# Mutating a minibinder against the antiterminator Rof

Our target was Rof, a transcriptional antiterminator from Thiohalomonadaceae.

Target sequence: MSDDYRPIDCEVYSGYELAIMHRQRLRMHWRDIDGNCCIGTLRPLDLKTEASKEEFLFVEDLDGRHFRIRLDRIVSAEAVILQKDVR

Starting binder: MSEEEIREEIRKKVAEAYELVGKIKDEKLREAIFELMEILASDEVSEEIVVEIFQIVYMLFMEGYGNSEEGKNYLYPLLRLLREVYQLLSQM

A model of the two together, with the target as the first chain:
């Protein structure tokens, strides 16, 4: 799709804020900048709005890598409990 | 930031929150949230307390106030301020 950003619902945005404060890991499904379907377990770290008015969720994956996802590219997110036996 | 700078910034955010809440027209909603703001302004405020307050305001927002003037103009901006206070407390 084009680069046009559409703000997400306020309820969804504040749900991410709550997840950040609870340090909650989310099972997320999103599209990357190339449009590829992505899925993973991510910990939301922060929300930021750029000068362009685009809004991003900053996340950390299980390997400790940080990246950002434009909010309108997130397809779904749900709370998960990280498996302790994954060593 | 030093601890004193952080505390001063928190006081500023709390003052902004009081101003938002004071504009709420629904008296019962305004009173309920003022009680939460008194806890936020207390010397006993902590990260955990701020998350609890955020969750209460968020639940009020989700219960139907999100489509109202109070939700869009006051509760949502209040949630933003609460998150900022949380972030400041987490730096101490």
């Amino acid at each position: 799709m084009s680069d046009d950003y559409r703000p997400i619902d306020c309820e969804v945005y504040s749900g991410y804020e709550l997840a950040i404060m609870h340090r909650q890991r989310l099972r997320m499904h999103w599209r990357d900048i190339d449009g590829n379907c992505c899925i993973g377990t991510l910990r939301p770290l922060d929300l930021k709005t750029e000068a362009s008015k685009e809004e991003f969720l900053f996340v950390e994956d299980l390997d400790g890598r940080h990246f950002r996802i434009r909010l309108d590219r997130i397809v779904s997110a749900e709370a998960v409990i990280l498996q302790k036996d994954v060593r | 930031m030093s601890e004193e700078e952080i505390r001063e910034e928190i006081r500023k955010k709390v003052a902004e929150a009081y101003e938002l809440v004071g504009k709420i027209k629904d008296e019962k909603l305004r009173e309920a949230i003022f009680e939460l703001m008194e806890i936020l302004a207390s010397d006993e405020v902590s990260e955990e307390i701020v998350v609890e307050i955020f969750q209460i305001v968020y639940m009020l927002f989700m219960e139907g106030y999100g489509n109202s003037e109070e939700g869009k103009n006051y509760l949502y901006p209040l949630l933003r301020l609460l998150r900022e206070v949380y972030q400041l407390l987490s730096q101490m």

Every structure and every effect on binding here was predicted by computer, not measured.

## 1. Q55N/F61D/Y76F/R80Y

The starting binder was our first reference. Its Gln55 lay against the target's Leu18, Phe61 against Cys10 and Glu11, and Tyr76 against Cys10 and Tyr13, while Arg80 grazed Glu17.

These mutations were predicted to impair binding severely, and the model could not dock the mutant reliably. One suspect was Asp61, which would put a negative charge beside the target's Glu11.

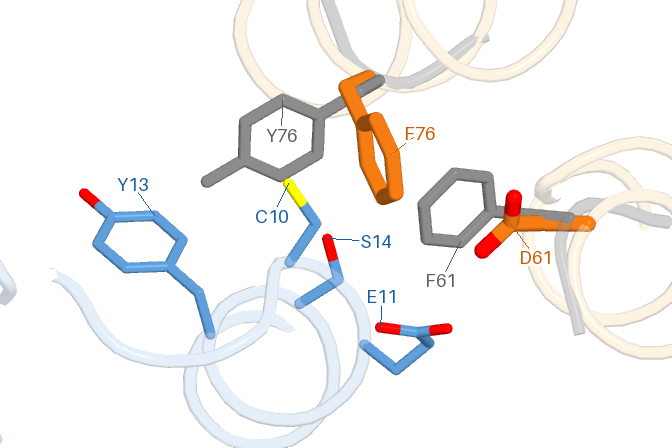
Y76F and F61D on the reference pose near Cys10, Glu11, Tyr13 and Ser14, with old side chains gray, new ones orange and target residues blue. Throughout, dashed lines are the polar contacts of just the one model drawn; some don't hold up in repeat predictions, and the text doesn't count them.

## 2. V51L/R83M

Val51 touched the target's Met21 and His22. Arg83 leaned on Glu17 and Leu47 and formed salt bridges with Glu17 and Asp46.

Our model suggested that recognition of the target hardly changed, so the reference stayed. Leu51 kept the same partners, Met83 settled against the target's Glu17, Ile20 and Met21, and Arg80 reached Tyr13. Nonpolar packing may have compensated for the lost salt bridges.

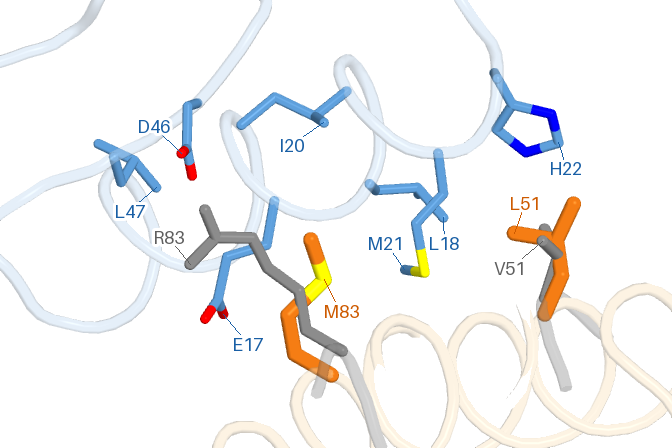
R83M and V51L near the target's Glu17, Ile20, Met21, His22 and Asp46.

## 3. F54L/F61L/L79S/R80V

Phe54 covered the target's Glu17, Leu18 and Met21, and Phe61 covered Cys10 and Glu11. Leu79 and Arg80 only brushed Ser14 and Glu17, respectively.

In prediction, this set fell far below the reference, with no dependable pose. All four side chains shrank, which plausibly left the interface underfilled.

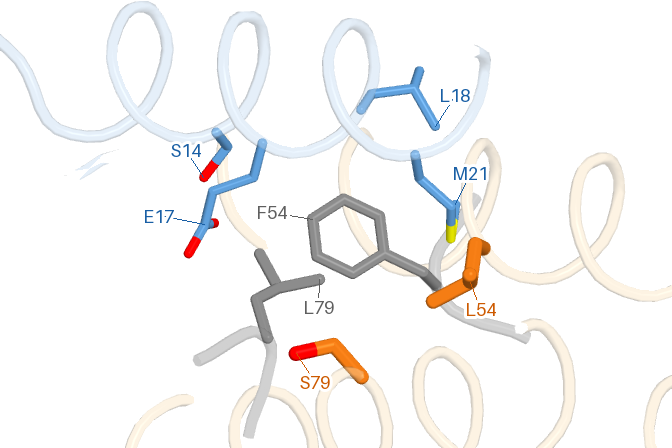
F54L and L79S near the target's Ser14, Glu17, Leu18 and Met21.

## 4. F54Y/Y58W/F61E/R80A

Alongside Phe54, Phe61 and Arg80, this mutant changed Tyr58, which hydrogen-bonded to the backbone of the target's Glu11 and rested on Ser14, Gly15 and Leu18.

The predicted association was much weaker, and the pose uncertain. Larger rings may have crowded the target's helix, or Glu61 may have repelled its Glu11.

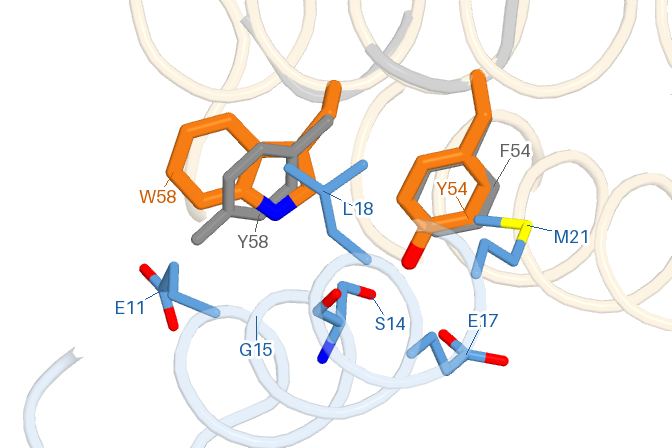
Y58W and F54Y on the reference pose, near the target's Glu11, Ser14, Leu18 and Met21.

## 5. K28E/E52K/Q55G/Y58H

Lys28 and Glu52 had no lasting contact with the target, whereas Gln55 and Tyr58 shared its Leu18.

The computed verdict was a poorer binder, with no trustworthy placement. Glycine removes a side chain and tends to loosen helices, so Gly55 may have contributed.

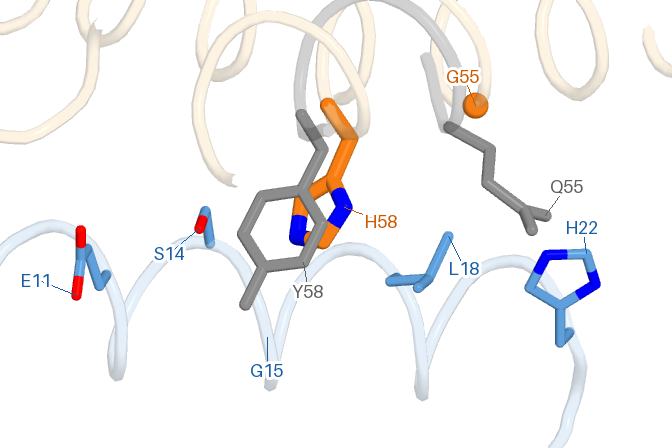
Y58H and Q55G near the target's Glu11, Ser14, Leu18 and His22.

## 6. F54I/Y76L

Here two rings became aliphatic: Phe54, over the target's Glu17, Leu18 and Met21, and Tyr76, over Cys10 and Tyr13.

The pair damaged predicted binding badly, and no convincing complex emerged. Hydrophobicity alone was apparently not enough at one or both sites.

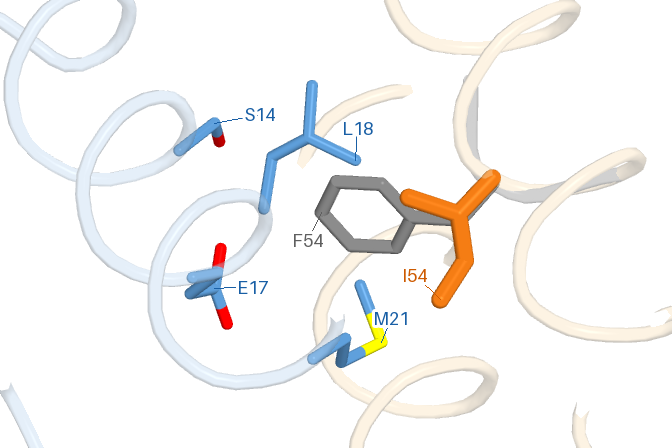
F54I on the reference pose, near the target's Ser14, Glu17, Leu18 and Met21.

## 7. F54P/F61L/R80Y/Y86I

Phe54, Phe61 and Arg80 changed again, now with Tyr86, which sat against the target's Met21.

Our model suggested far poorer recognition and could not settle on a pose. Proline lacks the backbone NH that a helix needs, so Pro54 could have distorted the binder's third helix.

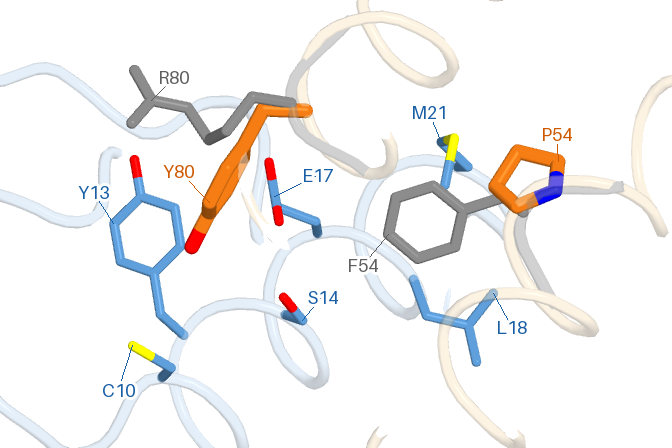
F54P and R80Y on the reference pose, near the target's Tyr13, Glu17, Leu18 and Met21.

## 8. F54M/Y86V

Phe54 and Tyr86 both touched the target's Met21, from the binder's third and fourth helices.

This pair stood far below the reference in predicted binding, without a reliable pose. Flexible methionine and short valine may have been poor substitutes for two broad rings around that side chain.

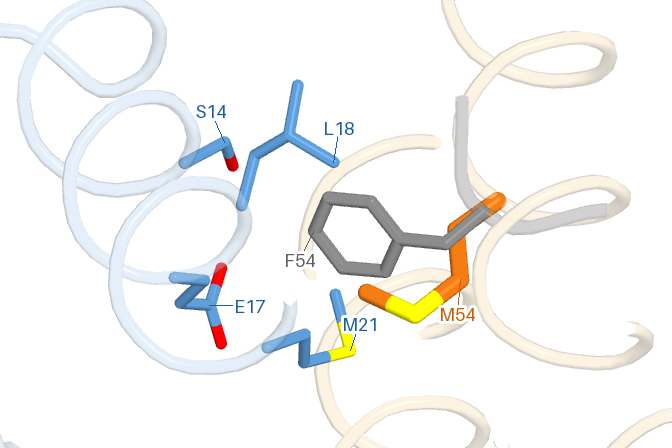
F54M on the reference pose, near the target's Ser14, Glu17, Leu18 and Met21.

## 9. R83I/Q87P

Arg83 paired with the target's Glu17 and Asp46, and Gln87 just reached Asp46.

The modelled interaction was much weaker, and its geometry unresolved. Met83 had been tolerated, so lost charge seemed an incomplete explanation. Branched isoleucine may have fitted badly, or proline may have disrupted the fourth helix.

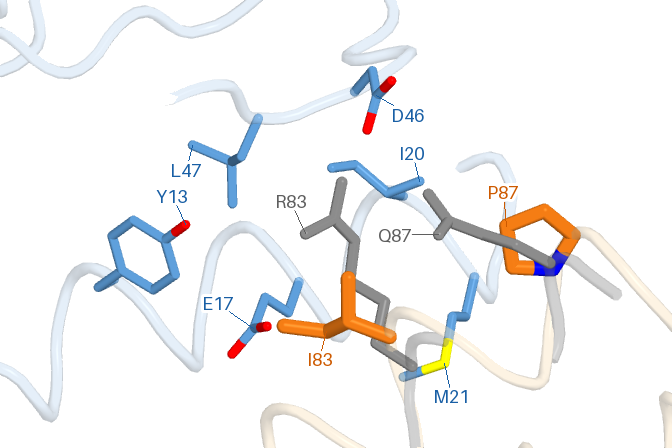
R83I and Q87P on the reference pose, near the target's Glu17, Ile20, Met21 and Asp46.

## 10. D43E/S46T

The binder's Asp43 and Ser46 lay in a loop, with no persistent hold on the target.

The predicted verdict was a roughly equivalent binder, and the reference stayed. Neither new residue engaged the target, although Tyr58 added packing on its Glu11 and Arg80 on its Tyr13. Such conservative changes outside the interface presumably disturbed little.

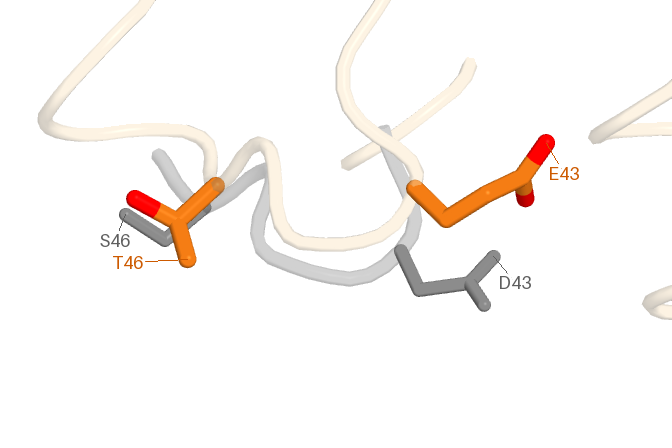
D43E and S46T, with no target residue near enough to show.

## 11. V51A/F61D/L79F/R83K

Val51 met the target's Met21 and His22, Phe61 met Cys10 and Glu11, Leu79 skimmed Ser14, and Arg83 bridged Glu17 and Asp46.

These mutations were predicted to weaken binding a great deal, and no credible pose remained. Lys83 kept the positive charge, but Asp61 again threatened repulsion from the target's Glu11, and Phe79 may have been too bulky.

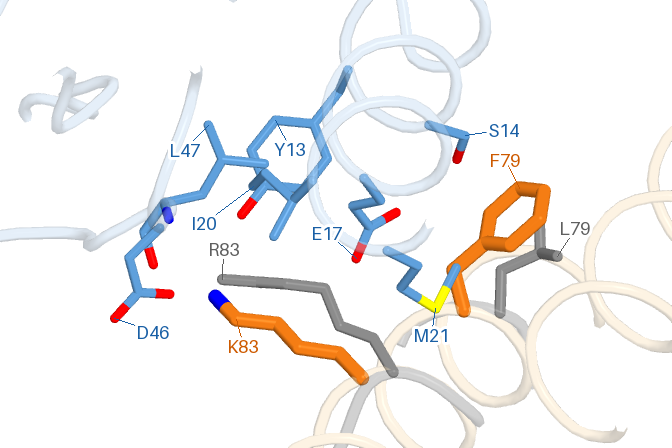
R83K and L79F on the reference pose, near the target's Ser14, Glu17 and Asp46.

## 12. Q55K/R83F/Y86R/Q87I

Gln55 touched the target's Leu18 and Tyr86 its Met21, while Arg83 and, marginally, Gln87 reached Asp46.

Our model suggested that recognition suffered, and the docking was doubtful. The mutant plausibly mismatched its partners, placing charges by the target's nonpolar Leu18 and Met21 and a ring by its acids.

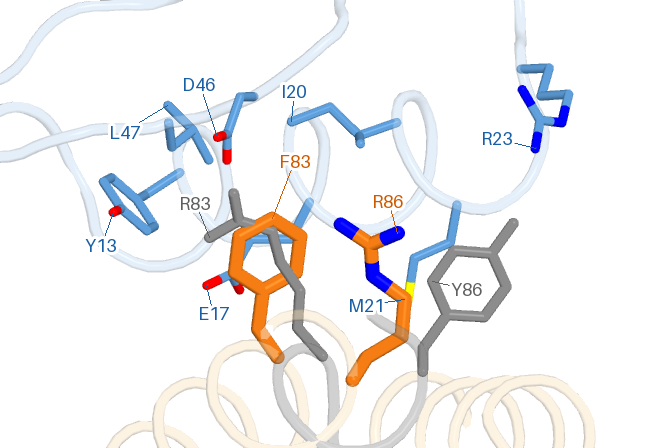
R83F and Y86R near the target's Glu17, Ile20, Met21 and Asp46.

## 13. D43P/E47P/V57I/R80K

Asp43, Glu47 and Val57 made no regular contact with the target, and Arg80 only grazed its Glu17.

This set outperformed the reference in prediction and replaced it, so all four mutations were carried forward. Lys80 lay against the target's Tyr13, and Arg83 gained Met21. The other three positions still did not engage the target.

Prolines in a loop and at the start of a helix may have stiffened the binder, and removing two acids may have suited an acidic target. We could not credit any single mutation.

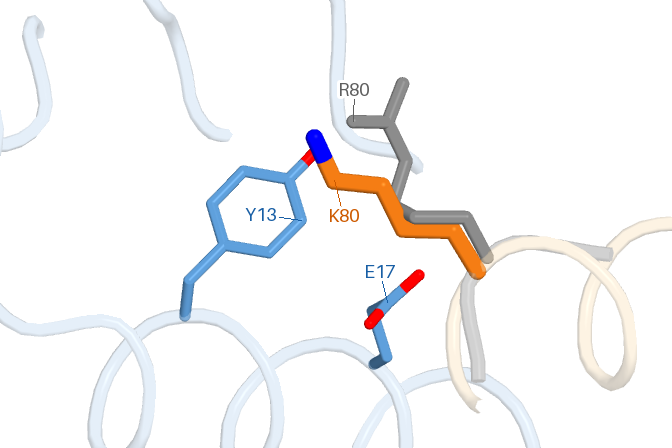
R80K near the target's Tyr13 and Glu17.

## 14. F61R/Y76N

In the new reference, Phe61 touched the target's Cys10, Glu11 and Ser14, and Tyr76 touched Cys10 and Tyr13.

The predicted association was far weaker, with no secure pose. Arginine might have paired with the target's Glu11, but two polar replacements likely stripped the nonpolar cover from Cys10.

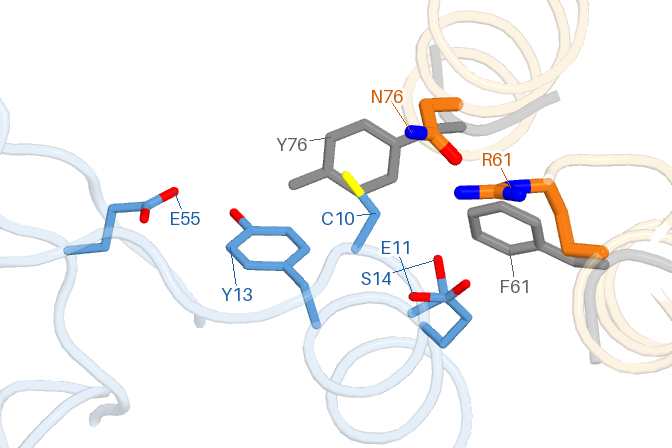
F61R and Y76N on the reference pose, near the target's Cys10, Glu11, Tyr13 and Ser14.

## 15. F61Y/Y76D

This mutant changed the same two rings flanking the target's Cys10.

The computed verdict was a greatly impaired binder that could not be placed reliably. Tyr61 added only a hydroxyl, so suspicion fell more on Asp76, short and charged where a ring had met the target's Tyr13. Neither was tested alone.

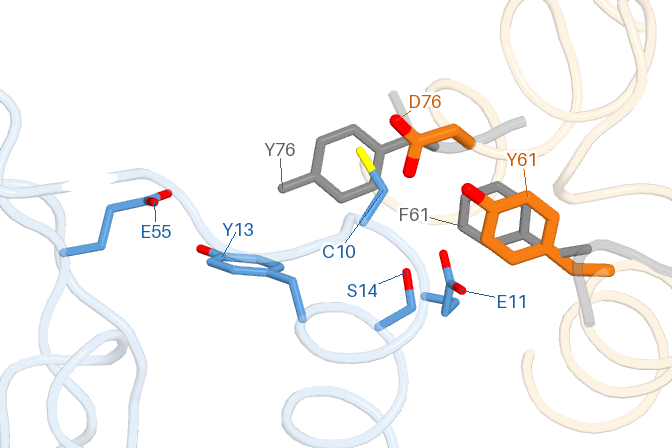
F61Y and Y76D on the reference pose, near the target's Cys10, Glu11, Tyr13 and Ser14.

## 16. Y58N/E69K

Tyr58 hydrogen-bonded to the backbone of the target's Glu11 and lay over Ser14, Gly15 and Leu18. Glu69 had no stable contact.

This pair was predicted to improve binding greatly, and the mutant became the reference. The binder shifted, and Asn58 hydrogen-bonded to the target's Ser14. The binder's Asn67 now touched Asp9 and hydrogen-bonded to the backbone of Cys10, while its Leu79 closed onto Ser14. In exchange, Val51 lost the target's Met21, and Gln55 lost both Leu18 and a hydrogen bond to His22.

A compact amide may have allowed a fit that the rings tried at position 58 did not. Lys69 still made no stable contact, but its reversed charge could have helped at a distance, so the credit belonged to the pair.

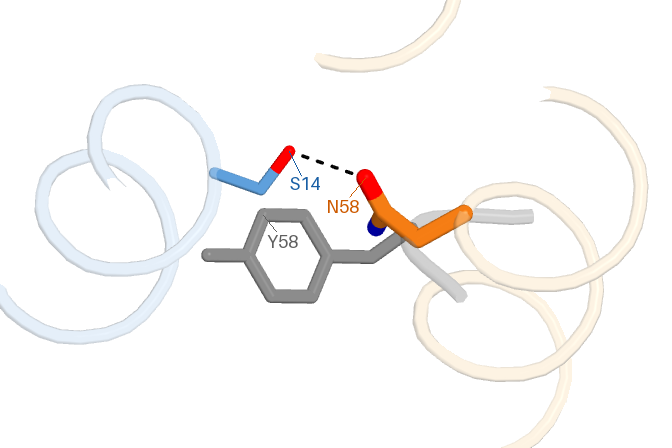
Y58N beside the target's Ser14, with the previous binder overlaid on the new pose.

## What this target wanted

The best design carried D43P/E47P/V57I/Y58N/E69K/R80K. Its predicted binding far exceeded the starting binder's, and its interface was modelled with confidence.

Final binder: MSEEEIREEIRKKVAEAYELVGKIKDEKLREAIFELMEILASPEVSPEIVVEIFQIINMLFMEGYGNSKEGKNYLYPLLKLLREVYQLLSQM

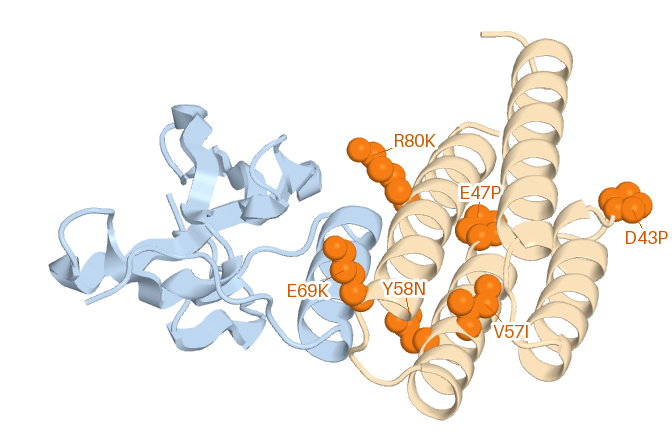
The final complex, with the target pale blue, the binder pale orange and the mutated side chains as orange spheres.

The predictions favored aromatic cover along the target's helix. The binder's Phe54 spanned Ser14, Glu17, Leu18 and Met21, its Tyr76 covered Cys10 and Tyr13, and its Tyr86 met Met21 and hydrogen-bonded to His22. Every mutant that replaced one of these fared worse, though always with other mutations present. The same held for Phe61, although it was not among the final contacts. Leu75 and Leu79 added nonpolar packing on the target's Cys10 and Ser14.

Around this core, the predictions favored well-placed polar groups. The binder's small Asn58 bonded to the target's Ser14, while its Asn67 and Lys72 bonded to the backbone at Cys10 and Ile8. Long, positive side chains suited the target's acids, with Lys80 pairing with Asp46 and Arg83 with both Glu17 and Asp46. Position 83 also packed against Ile20 and Met21, perhaps explaining why methionine had been tolerated there.

The predictions argued against combinations that removed the core rings, put acids at binder positions 61 or 76, or placed proline or glycine within the contacting helices. They also favored keeping the whole pose in view, since the winning mutants included changes that never steadily touched the target, and the last gave up several contacts while gaining others.